How can a small protein hold on to a surface where oily side chains lie among charged and polar ones? It must cover the former without stripping water from the latter and leaving them unpartnered. Our target, an ankyrin repeat domain-containing protein from Enterobacterales, poses this problem across its loops and helices.

Target sequence: MNNNAINALLSCKTPKDIQACINAGSDINTLDSFGRNILFYCKNPRMIDTLVKAGIDFNHADNYGHNVLFNQRNPHILKKLIDSGVDIHHKNGLGQTCLCSLADNISCCKTLINAGINVNNVDKCGRTILFYVKNHSIFDLMVQAGCDINHRDNQGHGIFEICYSLGDFKAKMLIRHISMKDSSPVIFNYLNSESLQIMDLLQKKNLNFTISDNCQVILPT

Starting minibinder, 89 residues: MERFEIDLDLAGEVDLEAAKKALLQVFFRLSPSEIADIHAAGLLFDVSQLGERRVRVTAVSMDPISEEAKELARRVARIFKEIYEEAQQ

Computed backbone of the complex, before any changes:
Amino acid sequence: MNNNAINALLSCKTPKDIQACINAGSDINTLDSFGRNILFYCKNPRMIDTLVKAGIDFNHADNYGHNVLFNQRNPHILKKLIDSGVDIHHKNGLGQTCLCSLADNISCCKTLINAGINVNNVDKCGRTILFYVKNHSIFDLMVQAGCDINHRDNQGHGIFEICYSLGDFKAKMLIRHISMKDSSPVIFNYLNSESLQIMDLLQKKNLNFTISDNCQVILPT
Amino acid sequence: MERFEIDLDLAGEVDLEAAKKALLQVFFRLSPSEIADIHAAGLLFDVSQLGERRVRVTAVSMDPISEEAKELARRVARIFKEIYEEAQQ
């Protein structure tokens, strides 16, 4: 029966259709099997206005601890939801904001940054967004927005710990960052075969880096 | 919504609440690269009971699930089973 109620609301194509469902006594806050109301599936900004006026719970979190921002990949609708009062700082059960779920979409990332999302949010593994970014332009965007390139996770690993070879995309992004005007210094906290290879490459390119006073040497066996 | 389902036999009688807890804990055993791939594929995971000793791990996405994403989902299910059975000892 809950599936029939949510399916009726999901079949609405216009604000008029939704208003008709509401006038007929439908509960607009009905949840599907994922714990989502109709707002999670809304693709029309005018329908968002109608739902908000009708008392939709626009800050509702689904069964995964996600609010509607986590699922919205259209930056225009994402901004509309934020402007309607959806909590941009909401964290799921893993301590992540929606920035993490949208980290492959540069337009959504720009929208979130312009709306004041914390680019230095730390999840339950102790990681920032930089640990998860695989796109060069998004990496640059996050660093320019103030993301701390030297942050270490709960295991004490920095971003250089995810660079397992000289061909690794993140190693190339770190080298490009160091080469940028006004770049933040890169600090190595662990010395292993991968970080030593990156340091060797940095020295060959005459680029600056720092080794911390507490750096452990981890030699290949 | 797209679905990929993985059915598993567990060592003892299913405790669904413990299974849901174990599924959340998979995140802590994945590499950052695997987590990024899960996010990029839009994958969400759920677990449901099929029988006395049998569960279904379901990967859902708003997008078509690639063969690469299916392999990642299988790895999630394997790690889930390990965590669940460790917790039951």

All structures and binding outcomes here are computed predictions, never laboratory measurements. Each variant is built from, and compared with, the parent sequence: the best design so far.

## R3Q and F28V

Q: How do R3Q and F28V affect the predicted favourability of binding?

A: It drops sharply. In the parent sequence, F28 on helix 1 rests against target K124 and C125, while R3 only grazes target F34. Valine may be too short to replace the ring, though the variant cannot be placed reliably and either mutation could contribute.

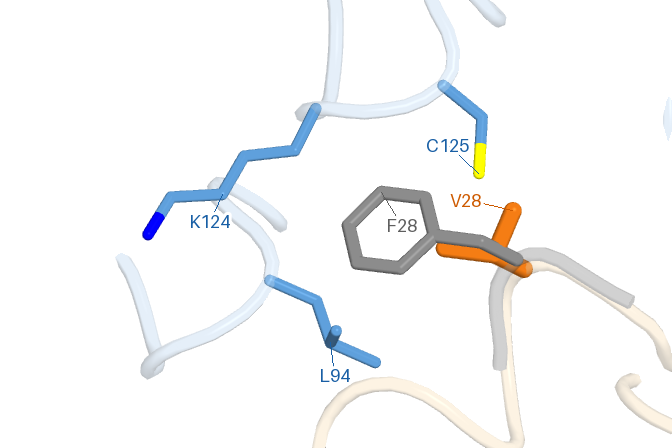
F28V near target L94, K124 and C125, with the old side chain gray, the new one orange and target residues blue. Each close-up shows one of several predicted models, with close polar atoms joined by dashes; the text counts only contacts that most of the models share.

## F27Y and D46E

Q: Is the F27Y, D46E variant a weaker or stronger partner?

A: Apparently neither, by prediction. On helix 1, Y27 still touches target L94 and Q96, and adds a hydrogen bond to Q96 while losing C125. On strand 2, E46 brushes target F34 and Y64, where aspartate has no steady contact. These small changes may cancel, and the parent sequence stays.

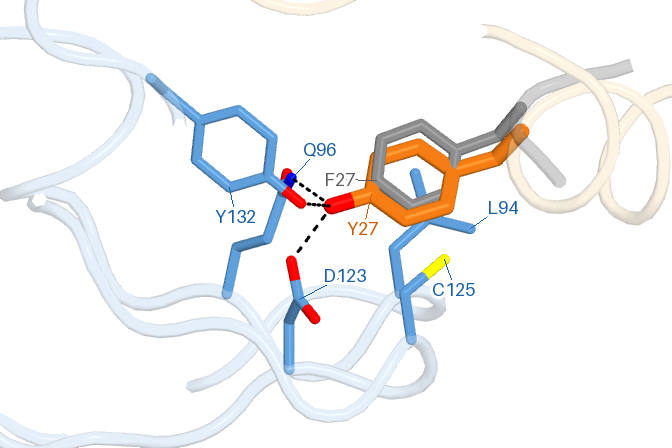
F27Y beside target L94, Q96 and C125.

## F27L and L30H

Q: How would you characterise the effect of F27L with L30H?

A: Very unfavourable: predicted binding suffers. Binder F27 lies against target L94, Q96 and C125, and the binder's loop residue L30 skims target R127. With no dependable model of the new complex, the contacts cannot tell us which mutation matters.

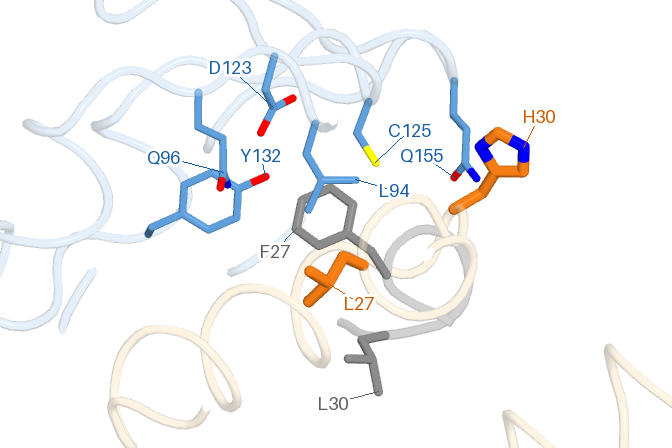
F27L and L30H laid onto the parent's pose, near target L94, Q96 and C125.

## F27V and M62L

Q: Could F27V with M62L weaken the interaction?

A: Yes, it is predicted to weaken greatly, leaving no trustworthy bound arrangement. Valine shrinks the side chain facing target L94, Q96 and C125, while leucine shortens the loop residue touching target Y41. Their effects cannot be separated.

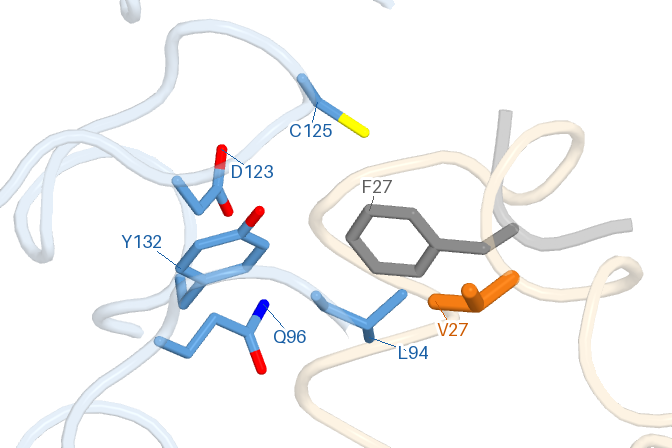
F27V with target L94, Q96 and C125.

## P32D and A36V

Q: If we make P32D and A36V, does binding suffer?

A: Yes, modelled binding suffers badly. On helix 2, P32 nestles against target R127, Y132 and I162, and A36 against Y132 and K134. The variant's placement is uncertain, but burying a carboxylate or crowding a snug site could each be costly.

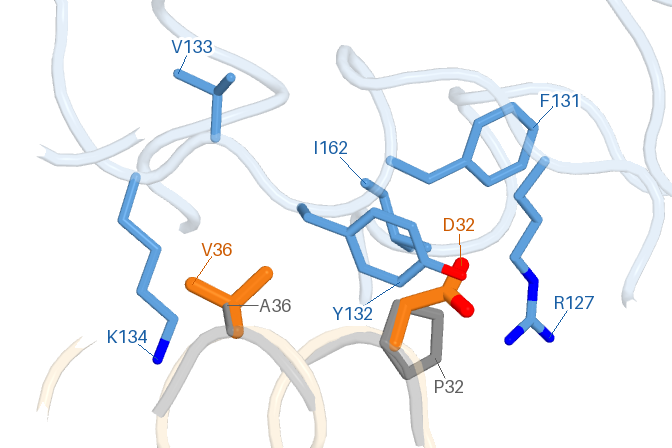
P32D and A36V laid onto the parent's pose, by target R127, Y132, K134 and I162.

## M1I and S33E

Q: Would you kindly tell me whether the M1I, S33E variant binds more tightly or more loosely?

A: Far more loosely, the prediction says, and without a convincing fit. In the parent sequence, M1 touches target Y41 and binder S33 hydrogen-bonds to target K134. Glutamate might seem a natural partner for lysine, but perhaps it is too long here; M1I may also contribute.

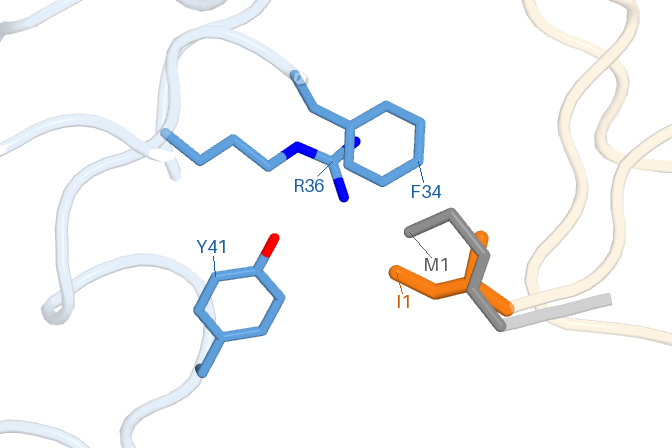
M1I near target F34, R36 and Y41.

## I35K and A40R

Q: What do I35K and A40R do to the computed favourability of binding?

A: It falls steeply. On helix 2, I35 leans on target Y132 and A40 on target D104. Arginine could in principle pair with that aspartate, but no credible complex emerges. Long, charged side chains may fit poorly where compact nonpolar ones sit.

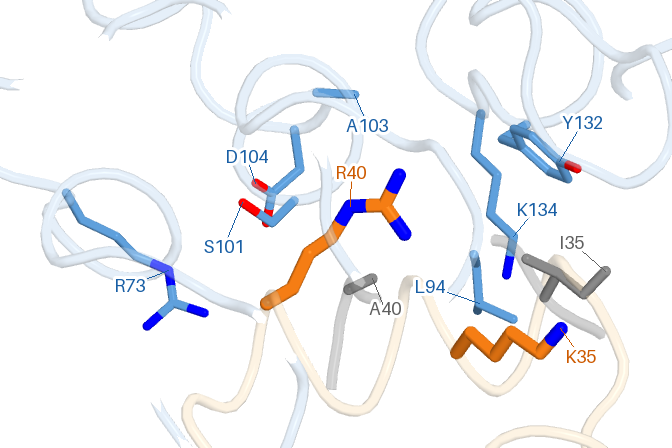
I35K and A40R among target D104, Y132 and K134.

## F28D and L44F

Q: Do F28D and L44F make a weaker or stronger partner?

A: Much weaker, it appears from the modelling, which leaves the new contacts unresolved. Aspartate puts a charge where F28 covers target K124 and C125, and phenylalanine adds rigid bulk where L44 meets target Y64. Lost nonpolar contact and crowding are both plausible causes.

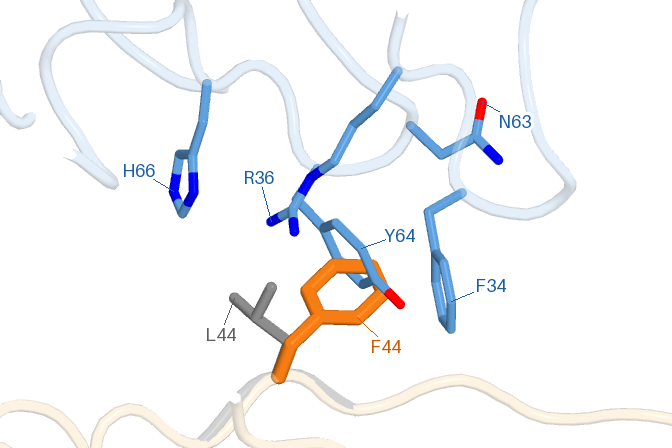
L44F laid onto the parent's pose, near target F34, Y64 and H66.

## D37I and F45L

Q: What is the effect of D37I with F45L?

A: Strongly unfavourable for predicted binding, with no reliable docking. D37 on helix 2 forms a salt bridge with target K134, which isoleucine cannot do. Binder F45 has no steady target contact, so the lost bridge is the likelier cause, although F45L might disturb the fold.

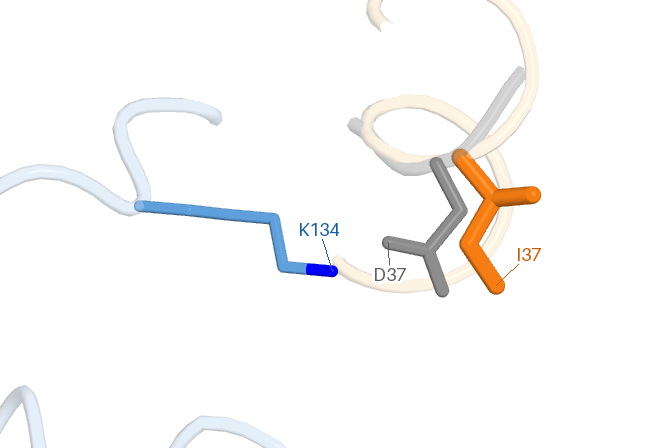
D37I beside target K134.

## L44M and M62W

Q: Could L44M with M62W weaken the interaction?

A: Unlikely; it is predicted to strengthen. On strand 2, M44 keeps target Y64 and reaches H66. In the loop, W62 keeps target Y41 and adds R36 and N71. Elsewhere, binder F27, P32 and V60 gain target D123, C163 and Y64, respectively. Flexible methionine and broad tryptophan probably cover more surface, though neither earns the credit alone. This variant becomes the parent sequence.

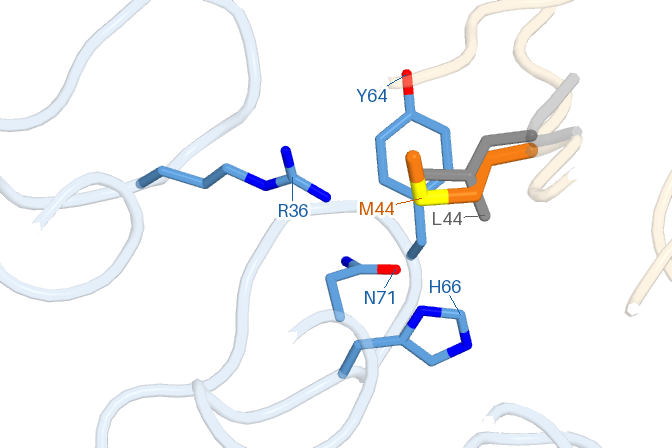
L44M with target R36, Y64, H66 and N71.

## F27G and H39Y

Q: If we make F27G and H39Y, does binding suffer?

A: No, predicted binding actually improves greatly. On helix 2, H39 touches target C100; Y39 touches both C100 and S101 and hydrogen-bonds to N92 and Q96. G27 gives up target Q96, D123 and C125 and only skims L94.

The binder also shifts: its L24, F28 and P32 gain target Y64, L94 and F131, while its F28, P32 and M44 lose C125, C163 and H66, respectively. Removing one ring may let the other settle beside target Q96, but the mutations are not tested apart. Both enter the parent sequence.

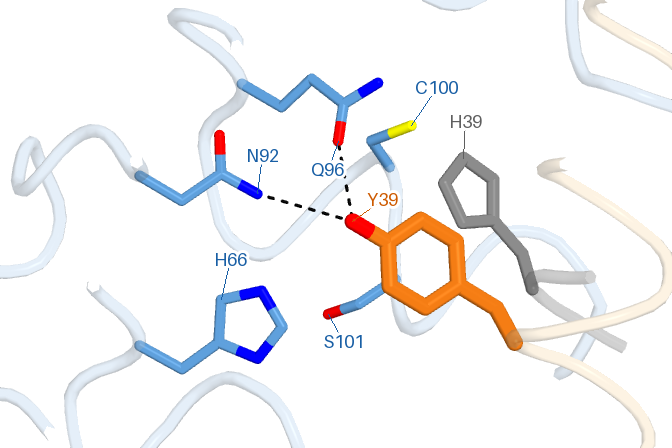
H39Y among target N92, Q96, C100 and S101.

## M1R and F28L

Q: Can you tell me whether the M1R, F28L variant binds more tightly or more loosely than the parent sequence?

A: More loosely, as computed. L28 keeps target L94 but loses K124, and R1 merely brushes target D32, F34 and Y41, whereas M1 rests on F34. Binder Y39 gains packing against target Q96, apparently too little to compensate. Leucine may lack the ring's reach, though arginine could share the blame.

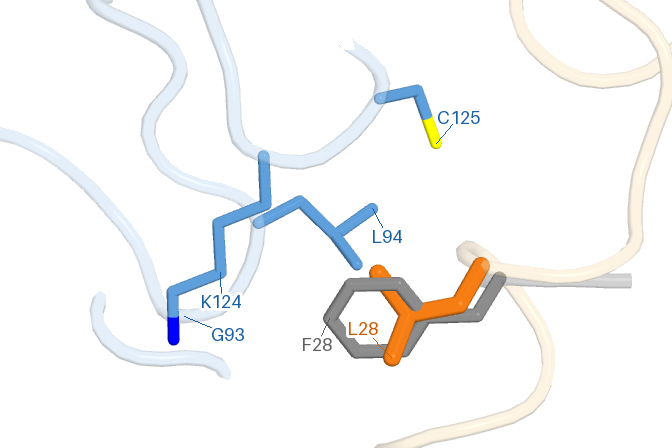
F28L near target L94, K124 and C125.

## S33P and Y39Q

Q: How does the predicted favourability of binding respond to S33P and Y39Q?

A: It plunges, and the binder's position becomes uncertain. Proline lacks the hydroxyl of binder S33, the residue that hydrogen-bonds to target K134. Glutamine can form hydrogen bonds, but has no ring to lay against target C100 and S101. Either loss could matter.

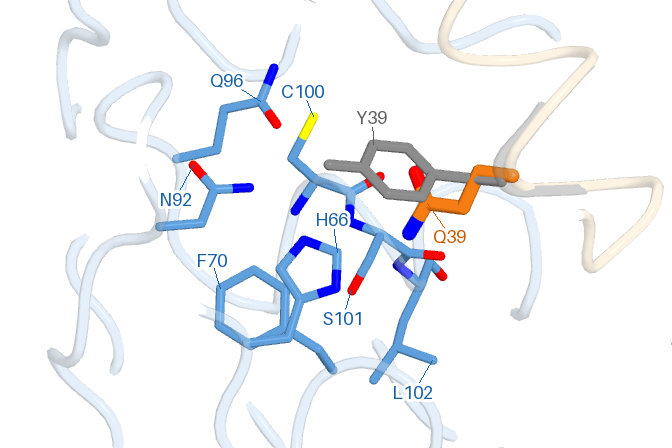
Y39Q laid onto the parent's pose, by target N92, Q96, C100 and S101.

## Y39F and F45V

Q: Is the Y39F, F45V variant a weaker or stronger partner?

A: Neither, the prediction suggests. F39 loses the hydrogen bonds to target N92 and Q96, yet sits against Q96, C100 and S101, hinting that the ring matters more than the hydroxyl. Binder position 45 hydrogen-bonds to target Y64 through its backbone, which valine preserves. Meanwhile binder D46 gains target F34, and W62 trades target Y41 for R73. The parent sequence stays.

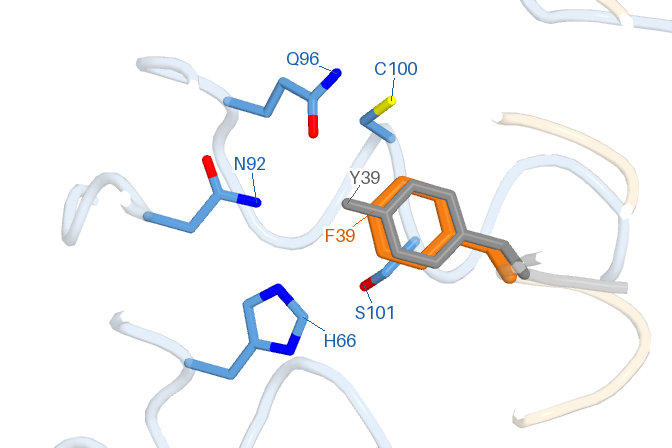
Y39F with target N92, Q96, C100 and S101.

## D46E and V60A

Q: How would you characterise D46E with V60A?

A: Favourable: modelled binding improves. D46 only grazes target S33, F34 and Y64, whereas the longer E46 hydrogen-bonds to target S33 and lies against F34. On strand 3, A60 still touches target F34, while binder F45 loses its backbone bond to target Y64. Since D46E brings no gain alongside F27Y, any benefit may depend on the smaller alanine or the shifted pose. Both mutations are kept.

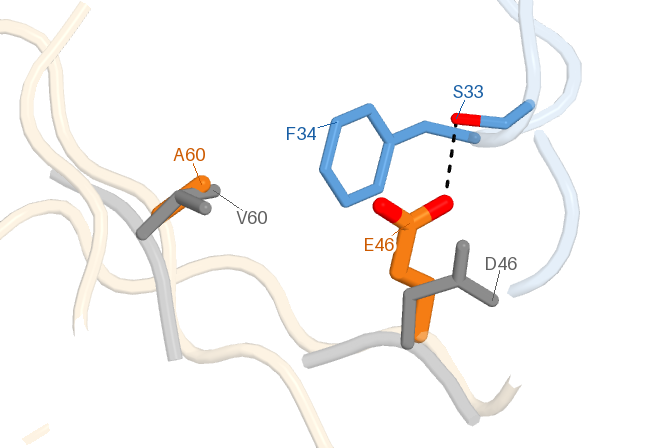
D46E and V60A beside target S33 and F34.

## What this target wants

That variant is the best overall, predicted to bind far better than the start. It carries F27G, H39Y, L44M, D46E, V60A and M62W.

Final sequence: MERFEIDLDLAGEVDLEAAKKALLQVGFRLSPSEIADIYAAGLMFEVSQLGERRVRVTAASWDPISEEAKELARRVARIFKEIYEEAQQ

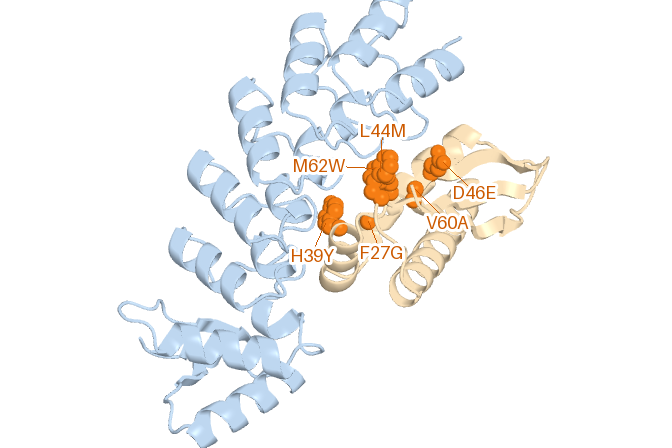
The final complex, with the target pale blue, the binder pale orange and side chains that differ from the start as orange spheres.

On binder helix 2, the predictions favour compact nonpolar P32, I35 and A36 around target F131, Y132 and K134, with short polar S33 and D37 partnering that lysine. They favour an aromatic ring at binder position 39 against target C100 and S101, with its hydroxyl apparently optional. On helix 1, L24 meets target Y64 and phenylalanine is preferred at 28, while 27 can be glycine, at least alongside Y39.

Around target F34 and Y41, the favoured binder has flexible M44, a glutamate at 46 reaching target S33, small A60 and broad W62.

The predictions discourage shrinking binder F28, putting charges at 32, 35 or 40, and replacing the partners of target K134. Because every variant pairs its mutations, each of these single-position preferences remains an inference.